The site on this T9SS type A sorting domain-containing protein poses a problem of mixed chemistry. Its strands present small hydrophobic side chains and threonines among long charged ones, with loops at the margins, so an antibody must cover the nonpolar surface while accommodating charges of both signs. All structures and binding changes described here came from computational modelling of the interface, not from measurement.

Target sequence: MKRTLPHLLRSVSLLSLLAISAPAFSGSGECKTTANMNVQCSRASALLQIHVGNCKKIGKVVMQITDTQGRVLYREEGKAMTGELVRRLDKGVFPRGTHTLTVVAKDFAITQRFTIE

Starting antibody Fv: VH: EVQLQESGPSLVKPSQTLSLTCSVTGDSIEYYPSSWIRKFPGNKLEYMGYIFYREFTLYHPSLKSRISITRDTSKNQHYLQLSSVTTEDTATYYCANREVFYWGEGTLVTVSA VL: DIVLTQSPATLSVTPGDSVSLSCRASQSVGDVLHWYQQKSHESPRLLIKYASELQSGIPSRFSGSGSGTDFTLSINSVETEDFGMYFCQQIRIFPYTFGGGTKLEIK

This is the structural model for those sequences.
């Protein structure tokens, strides 16, 4: 099992200690927006930052990074107790190139590309 | 070389359950999404859903009450069940792996009395 | 659901012409959009991954461009084997969706 269960994903709940509200919906309480994801891969940072927002609790989640050939470079399982998941990964463990990040939860999946320069 | 082959009945009666098998060779299904897609008469494509690592499943909302996608990683197979079919479920059914990178040849399933 | 609108619905050309096919998304899909060719009685054939990456084994006369909501598949110097249906697909956000297709046919 490649890179299963890094401790930081399981500690994403620490962000819930800040009373993080559900991301970016119109405030009615009904969840009408799809999940969203932002991946920051700045040349100025040693970190790949991943932010997933959902108007409902995310729950069980798998994050997977693949190369351009679809080979799995990284996989991690975790649980987000709120509608927000923030993950920071060391860029140095990935080869240079363009990679695909997929985040899969019970009721959504999001895919985004990022490049390690 | 990755190869996918759909198998199952080509004719199903209304109200029955459509059951299809996708047999995969040349790649393990354990760590990648295994998908089902169908093409209706008139060239309309619908992504029905998939099964992923740890048996995570996602289903098209319009099918959620009738669809089940399962797998047996030891046989390297994944399965589609679609219950309570009607003539509107007549389509060519494809399986796909690594989400949508490898496709089977497709199998036409006709729903009629 | 993210709606993908392909235009034109039908494109009639002579072999040797260069063409562009459009796919527009109802909301941003980033670059997570694929292009397929489908000929009669065949399964879809992946041409372009992630808006612009040419799939292995696909002729270099095919190319893709765009991001966000507007995407283009280009075929430089259409060959007789290129006639058929072309579909775009987004896999940015589930449920994944396909465009309605563009039929490329001989003039």
């Amino acid at each position: 099992m490649k890179r299963t269960l890094p401790h930081l994903l399981r500690s994403v709940s620490l962000l819930s200690l800040l009373a993080i509200s559900a991301p970016a919906f119109s405030g009615s309480g009904e969840c009408k927006t799809t999940a969203n994801m932002n991946v920051q891969c700045s040349r100025a940072s040693a970190l790949l930052q991943i932010h997933v927002g959902n108007c409902k609790k995310i729950g069980k989640v798998v994050m997977q990074i693949t190369d351009t050939q679809g080979r799995v470079l990284y996989r991690e399982e975790g649980k987000a107790m709120t509608g927000e998941l923030v993950r920071r990964l060391d860029k140095g463990v990935f080869p240079r190139g363009t990679h695909t990040l997929t985040v899969v939860a019970k009721d959504f999946a999001i895919t985004q590309r990022f490049t390690i320069e | 070389e990755v190869q996918l082959q759909e198998s199952g009945p080509s004719l199903v009666k209304p109200s029955q359950t459509l059951s299809l098998t996708c047999s995969v060779t040349g790649d393990s299904i354990e760590y990648y999404p295994s998908s089902w897609i169908r093409k209706f008469p008139g060239n309309k494509l619908e992504y029905m859903g998939y099964i992923f690592y740890r048996e995570f499943t996602l289903y098209h909302p319009s099918l959620k009450s009738r669809i089940s996608i399962t797998r047996d990683t030891s046989k390297n197979q994944h399965y589609l069940q679609l219950s309570s079919v009607t003539t509107e479920d007549t389509a060519t059914y494809y399986c796909a792996n690594r989400e949508v990178f490898y496709w089977g040849e497709g199998t036409l399933v006709t729903v009629s009395a | 659901d993210i709606v993908l609108t392909q235009s034109p619905a039908t494109l009639s050309v002579t072999p040797g012409d260069s063409v562009s096919l459009s796919c527009r998304a109802s909301q941003s899909v980033g670059d997570v959009l694929h292009w397929y060719q489908q000929k009669s009685h065949e399964s879809p054939r992946l041409l372009i991954k992630y808006a612009s990456e040419l799939q292995s084994g696909i002729p270099s006369r095919f190319s893709g461009s765009g991001s966000g909501t507007d995407f283009t598949l280009s075929i430089n110097s259409v060959e007789t084997e290129d006639f058929g249906m072309y579909f775009c697909q987004q896999i940015r956000i589930f449920p994944y969706t396909f465009g309605g297709g563009t039929k490329l046919e001989i003039k």

Numbering is sequential along each chain. Antibody residues are marked VH or VL, and unmarked residues belong to the target. The starting design served as the first lead.

The first mutant combined VH Y53->L in CDR-H2 with VL R92->S in CDR-L3. The tyrosine had lain against V62, R75 and E77, hydrogen bonding to E77, and the arginine had bonded to the backbone of M37 and T111. Predicted affinity fell sharply. The leucine reached only R75, and the serine kept just a main-chain bond to T111. Either loss of polar contacts could have been responsible.

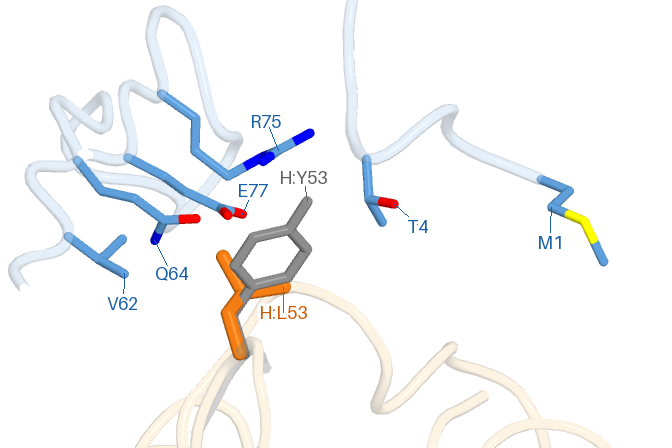
VH Y53->L near V62, R75 and E77, with the old side chain gray, the new one orange and target residues blue. Only one of the repeated predictions is pictured each time, with dashes for its possible hydrogen bonds; a bond that most other predictions lack is treated as absent in the text.

VH L58->W and VL I93->Y enlarged two aliphatic residues, the first resting on D107, F108 and A109 and the second on T34. This mutant was a far poorer predicted binder, and no reliable bound arrangement emerged. One or both rings may have been too bulky.

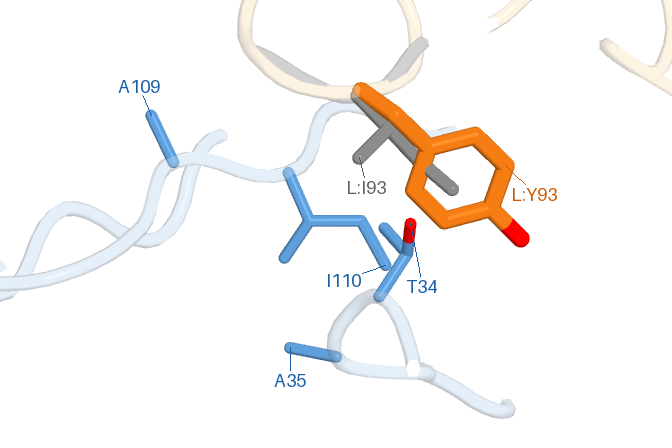
VL I93->Y beside T34, A35, A109 and I110.

VH Y50->W came with VH L58->N. The tyrosine had only grazed V104 and A109, next to the leucine's seat on D107 to A109. Predicted binding was essentially unchanged. The tryptophan settled onto V104 and A109 while the asparagine made only glancing contacts, so a gain may have offset a loss.

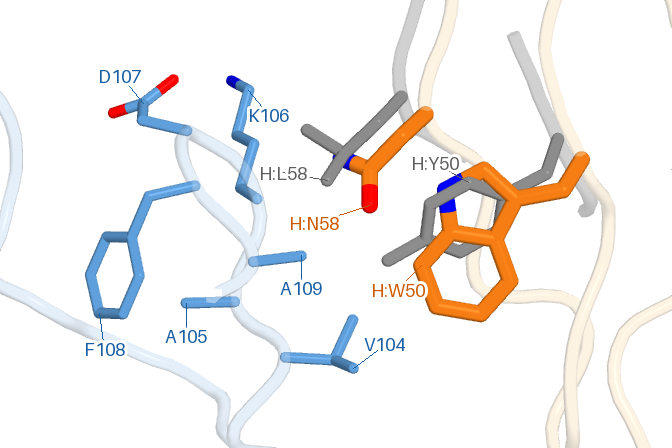
VH L58->N and VH Y50->W along V104 to A109.

The same two residues, facing V104 and D107 to A109, were then changed by VH Y50->M and VH L58->D. The mutant was predicted to bind more weakly. Neither new side chain packed firmly, and the aspartate probably sat poorly near D107 and nonpolar F108.

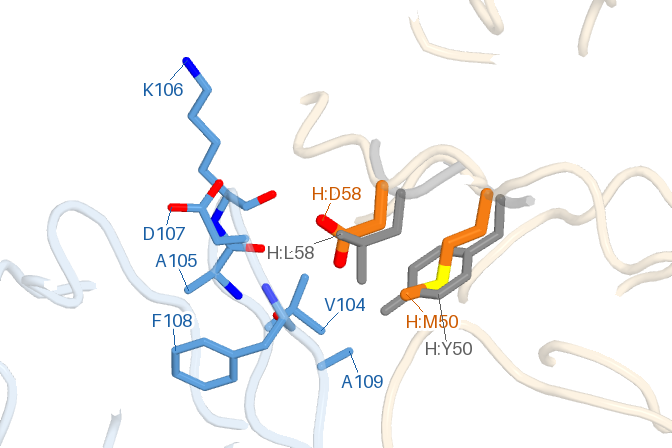
VH L58->D and VH Y50->M along V104 to A109.

VH F52->W and VH Y53->K altered neighbouring rings, one covering V62, Q64 and V104 and the other V62, R75 and E77. Predicted affinity dropped steeply, and the complex could not be modelled with confidence. Tryptophan may have crowded the site, or lysine may have been repelled by R75 despite the nearby E77.

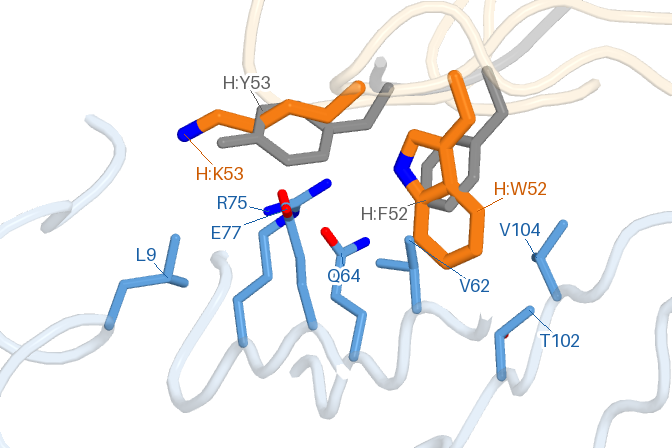
VH Y53->K and VH F52->W near V62, Q64, R75, E77 and V104.

The next mutant carried VH L58->K, VL Y50->E and VL R92->I. The original residues had met D107 to A109, T100 and R113, and the backbone of M37 and T111, respectively. It was predicted to bind much more weakly, with no dependable placement. Isoleucine cannot make arginine's side-chain hydrogen bonds, but three separate patches had been disturbed together.

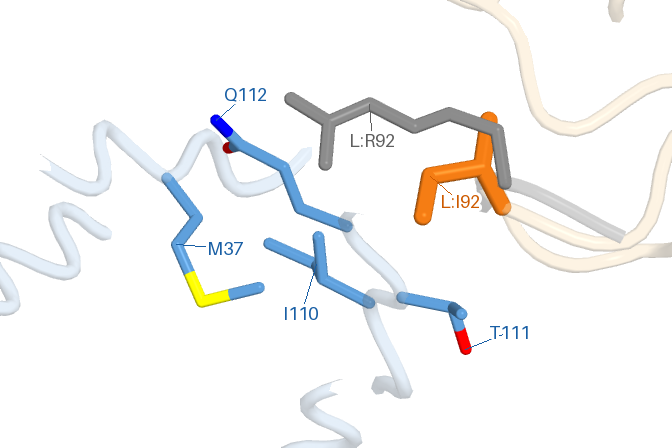
VL R92->I, overlaid on the earlier design's pose, near M37, I110, T111 and Q112.

VH F52->L, VH F56->K and VH L58->F all lay in CDR-H2. The two phenylalanines had shared V62 and V104, with VH F56 also covering K60, V61 and A105, and the leucine had met D107 to A109. A much poorer predicted binder resulted, again without a trustworthy complex. Losing both rings from the valines and placing a lysine near K60 were plausible causes.

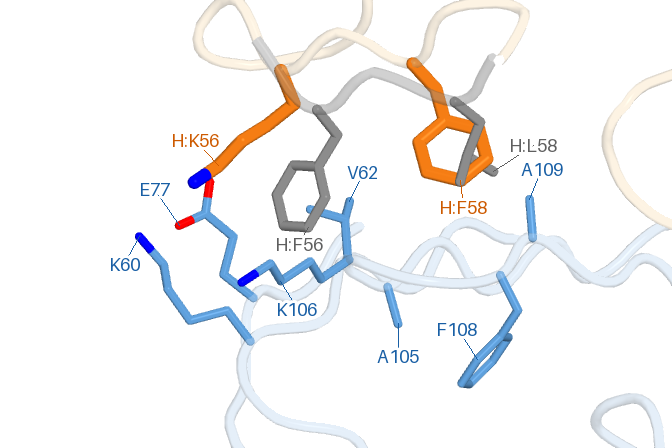
VH L58->F and VH F56->K near K60, V62, A105, F108 and A109.

VL D31->E, VL V32->L and VL Y50->D changed residues that had touched R113, T111, and both T100 and R113, respectively. Predicted affinity fell. The glutamate formed a salt bridge with R113 and the leucine reached it too, but the aspartate lost T100. VL E53 already paired with R113, so more acid may have been worth less than the tyrosine ring.

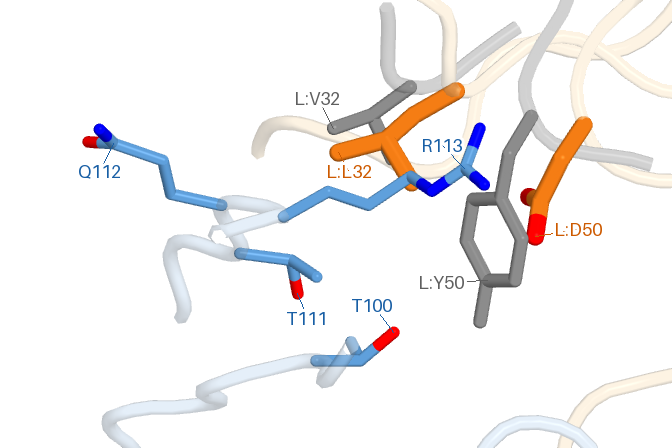
VL V32->L and VL Y50->D near T100, T111 and R113.

VH Y31->K in CDR-H1 was joined by VH Y53->L and VH R54->T. VH Y31 had rested on R75 and bonded through its backbone to Q64 and R75, VH Y53 had spanned V62, R75 and E77, and VH R54 had formed a salt bridge with E77. The mutant was predicted to bind more tightly and became the current lead. The lysine kept a backbone bond to R75, the leucine lay on R75 and E77, the threonine made no lasting contact, and VL F94 gained packing on A109. These contacts did not explain the improvement. However, leucine at VH 53 was evidently tolerable here, which cast suspicion on VL R92->S in the first mutant.

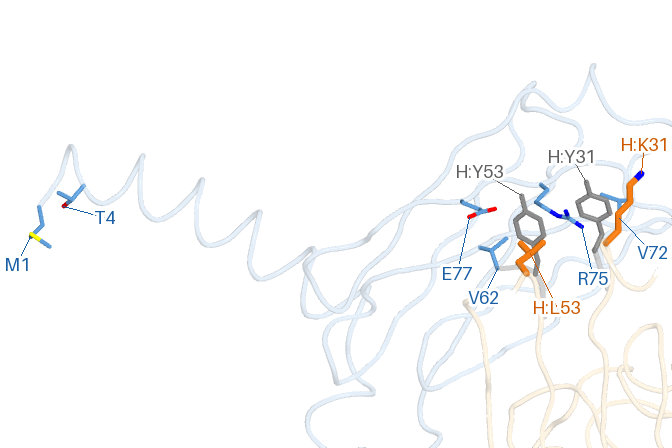
VH Y53->L and VH Y31->K near V62, V72, R75 and E77.

VL G30->Q and VL I93->L followed. The CDR-L1 glycine had made no consistent contact, while the isoleucine in this lead sat against I110. Predicted affinity rose, and both substitutions were carried forward. The glutamine reached Q112 and the leucine stayed on I110. The added contact was a plausible source of the gain, although neither substitution was tested alone.

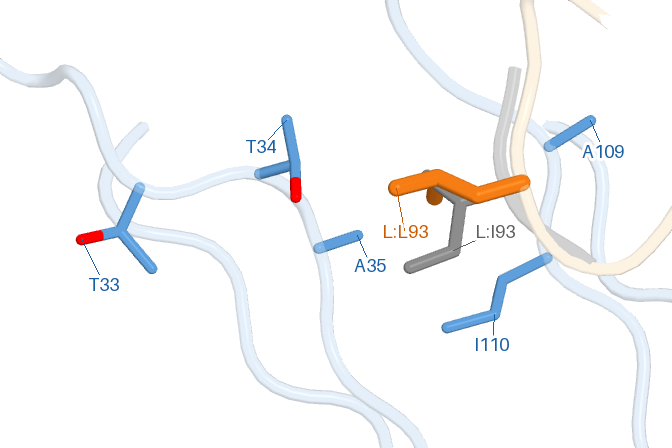
VL I93->L near T34, A35 and I110.

VH L53->I, VL K49->R and VL R92->L were made together. In the current lead, the leucine covered V62, R75 and E77, the framework lysine bonded to the backbone of T68, and the arginine engaged I110 and T111. The mutant was a far poorer predicted binder whose position on the target was uncertain. Removal of VL R92 had again accompanied a large loss, though branching at VH 53 or the bulkier VL 49 could have contributed.

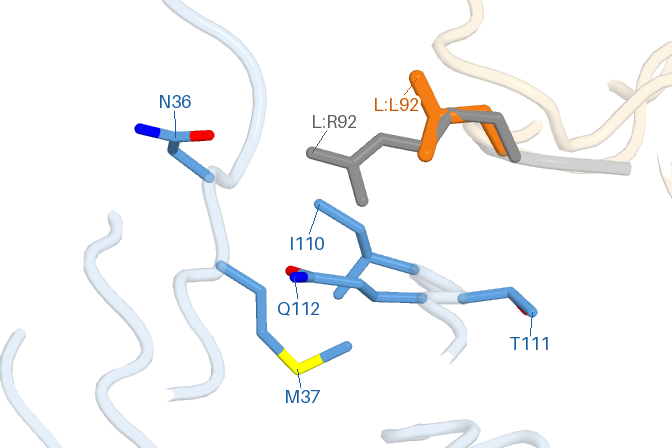
VL R92->L, overlaid on the earlier design's pose, near N36, M37, I110 and T111.

VH L53->Y and VH T54->R restored the starting residues, replacing a leucine on V62, R75 and E77 and a threonine with no stable partner. Predicted affinity held about level, and the current lead stayed. The hydrogen bond and salt bridge to E77 returned, while VH E55 lost both a salt bridge with K60 and an unfavourable approach to E77. These effects may have cancelled. The tie also suggested that VH Y31->K lay behind the earlier gain.

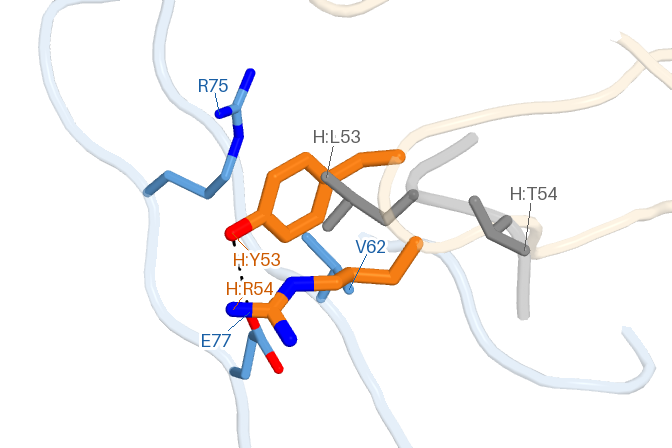
VH L53->Y and VH T54->R facing V62, R75 and E77.

VH Y32->E, VH T57->D and VL Y50->W replaced a ring on V72, a threonine brushing K106, and a tyrosine that bonded to T100 and lay against T100 and R113. The mutant was a comparable predicted binder and was not kept. The glutamate left V72 and the aspartate still only skimmed K106, but the tryptophan spread over T100, T111 and R113. Its broader face may have compensated for losses that included backbone bonds involving R75 and T68.

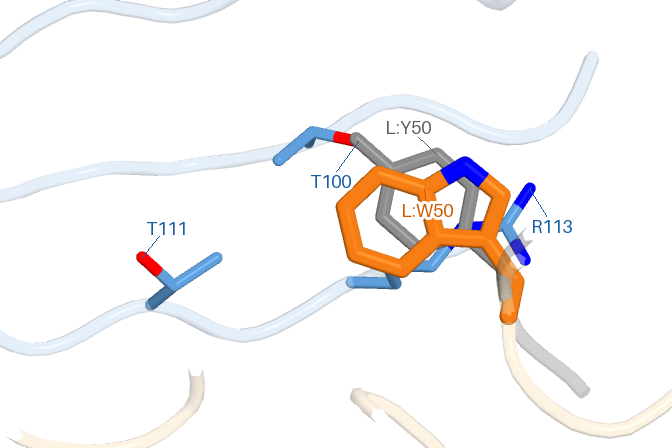
VL Y50->W against T100, T111 and R113.

VH L53->V, VH F56->Y and VL Q30->N changed residues lying on V62, R75 and E77, on K60 to V62 plus V104 and A105, and on Q112, respectively. Predicted affinity fell a long way. The valine retained only R75, the tyrosine lost V61 and A105, and the asparagine scarcely reached Q112. Two shorter side chains and a hydroxyl on a largely nonpolar patch probably loosened the fit.

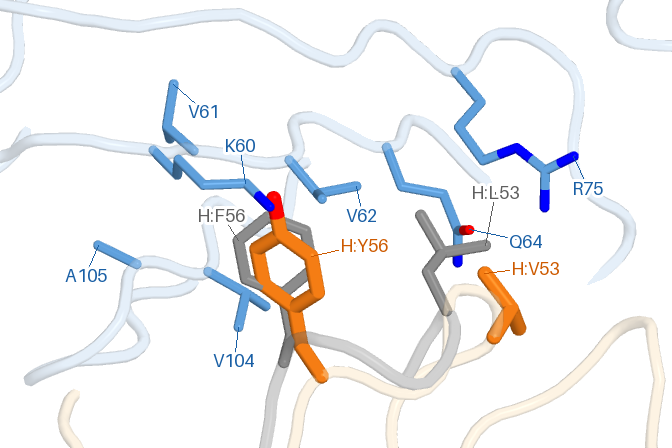
VH F56->Y and VH L53->V near K60, V61, V62, R75 and V104.

VH Y50->F was combined with VH L53->Y and VH T54->R. The tyrosine had been in marginal contact with V104 and A109, the leucine had covered V62, R75 and E77, and the threonine had been unengaged. This mutant was a better predicted binder and took over as the current lead. The phenylalanine packed against V104 and A109, and both polar links to E77 re-formed. Because the other two substitutions had been neutral as a pair, the comparison pointed to VH Y50->F. Removing the hydroxyl probably let the ring sit closer to these nonpolar residues.

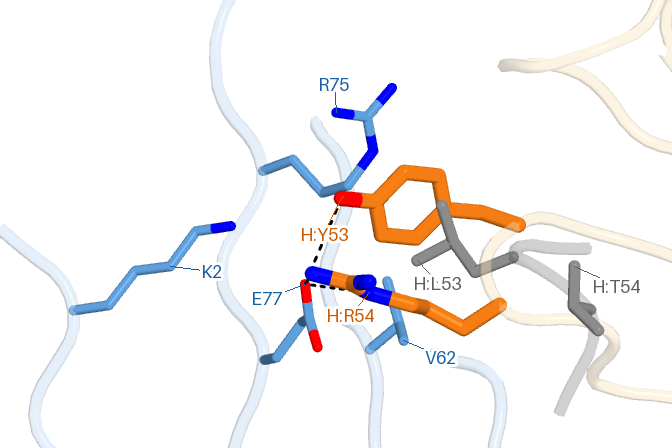
VH L53->Y and VH T54->R beside V62, R75 and E77.

VH L58->F and VL Y96->H replaced the leucine on D107 to A109 and a tyrosine at the fringe of A109. The mutant was predicted to bind more weakly. The histidine made no regular contact. The phenylalanine reached V104 and K106, but VH F50 lost V104, VH F56 lost V61 and VL F94 lost its packing on A109, suggesting that the larger ring displaced its neighbours.

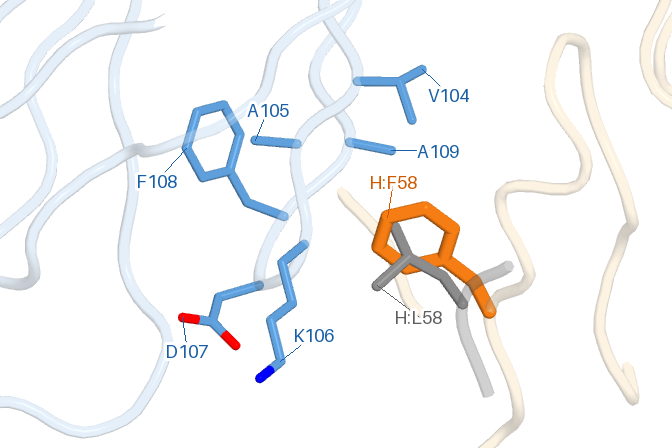
VH L58->F along V104 to A109.

VH K31->Q, VH F52->Y and VH L58->Y changed a lysine now barely reaching Q64 and R75, the ring on V62, Q64 and V104, and the leucine on D107 to A109. Predicted affinity declined. New hydrogen bonds formed to R75, Q64 and the backbone of A105 to F108, yet the same three neighbouring contacts disappeared as with VH L58->F. The polar gains apparently did not repay the disturbed packing.

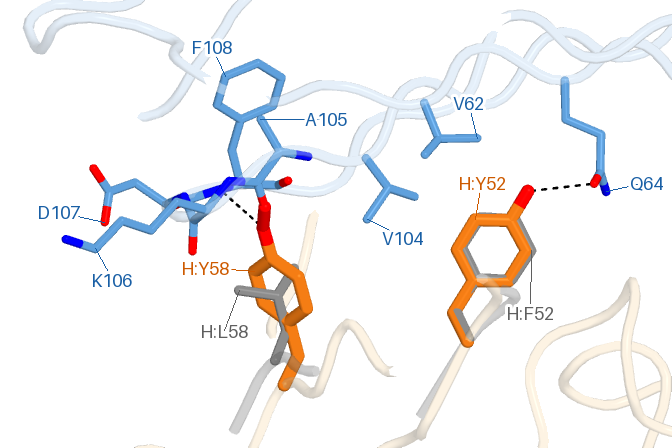
VH L58->Y and VH F52->Y near V62, Q64 and V104 to F108.

VH F56->Y, VH L58->Y and VL F94->L altered the ring spanning K60 to V62, V104 and A105, the leucine on D107 to A109, and a residue that packed and made a main-chain bond with A109. The result was a poorer predicted binder. VH Y56 kept only K60 and V62, VH Y58 had no persistent contact, and VL L94 touched F108 and A109 without the main-chain bond. The hydrophobic cluster had probably been loosened at several points.

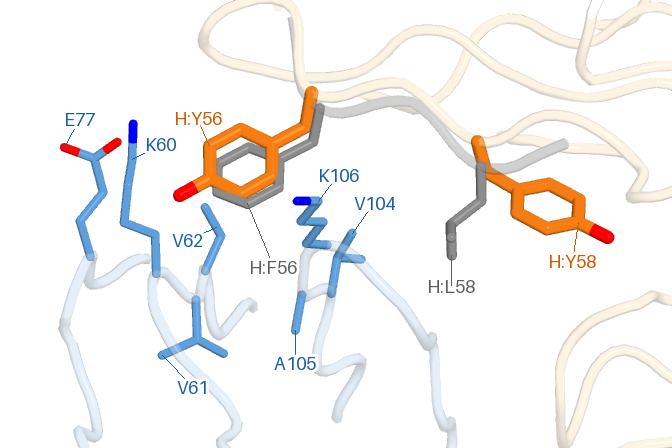
VH F56->Y and VH L58->Y near K60, V61, V62, V104 and A105.

The best design overall carried VH Y31->K, VH Y50->F, VL G30->Q and VL I93->L. It was predicted to bind much more tightly than the start, with a confidently modelled interface.

Final antibody Fv: VH: EVQLQESGPSLVKPSQTLSLTCSVTGDSIEKYPSSWIRKFPGNKLEYMGFIFYREFTLYHPSLKSRISITRDTSKNQHYLQLSSVTTEDTATYYCANREVFYWGEGTLVTVSA VL: DIVLTQSPATLSVTPGDSVSLSCRASQSVQDVLHWYQQKSHESPRLLIKYASELQSGIPSRFSGSGSGTDFTLSINSVETEDFGMYFCQQIRLFPYTFGGGTKLEIK

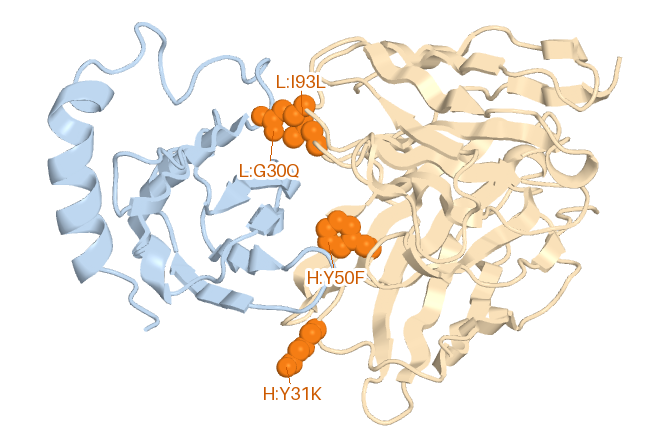
The whole final complex, with the target pale blue, the antibody pale orange and side chains that differ from the start as orange spheres.

For this target, the predictions favoured a close-fitting hydrophobic CDR-H2, with phenylalanines at VH 50, 52 and 56 over V62, V104 and A109, and leucine at VH 58 against D107 to A109. Near E77, tyrosine and arginine at VH 53 and 54 did about as well as leucine and threonine, and lysine was the preferred residue at VH 31. In the light chain, the favoured arrangement had VL R92 bonding to the backbone of M37 and T111, VL L93 on I110, VL F94 on A109, VL Q30 reaching Q112, and an aromatic VL 50 over T100 and R113, beside the VL E53 salt bridge.

The predictions argued against replacing VL R92, putting rings or charges at VH 58, adding hydroxyls at VH 52 or 56, using beta-branched residues at VH 53, and placing an acid at VL 50. These warnings came from combined substitutions, so each remains an inference. Extra hydrogen bonds and salt bridges did not raise predicted affinity when they came at the expense of existing packing.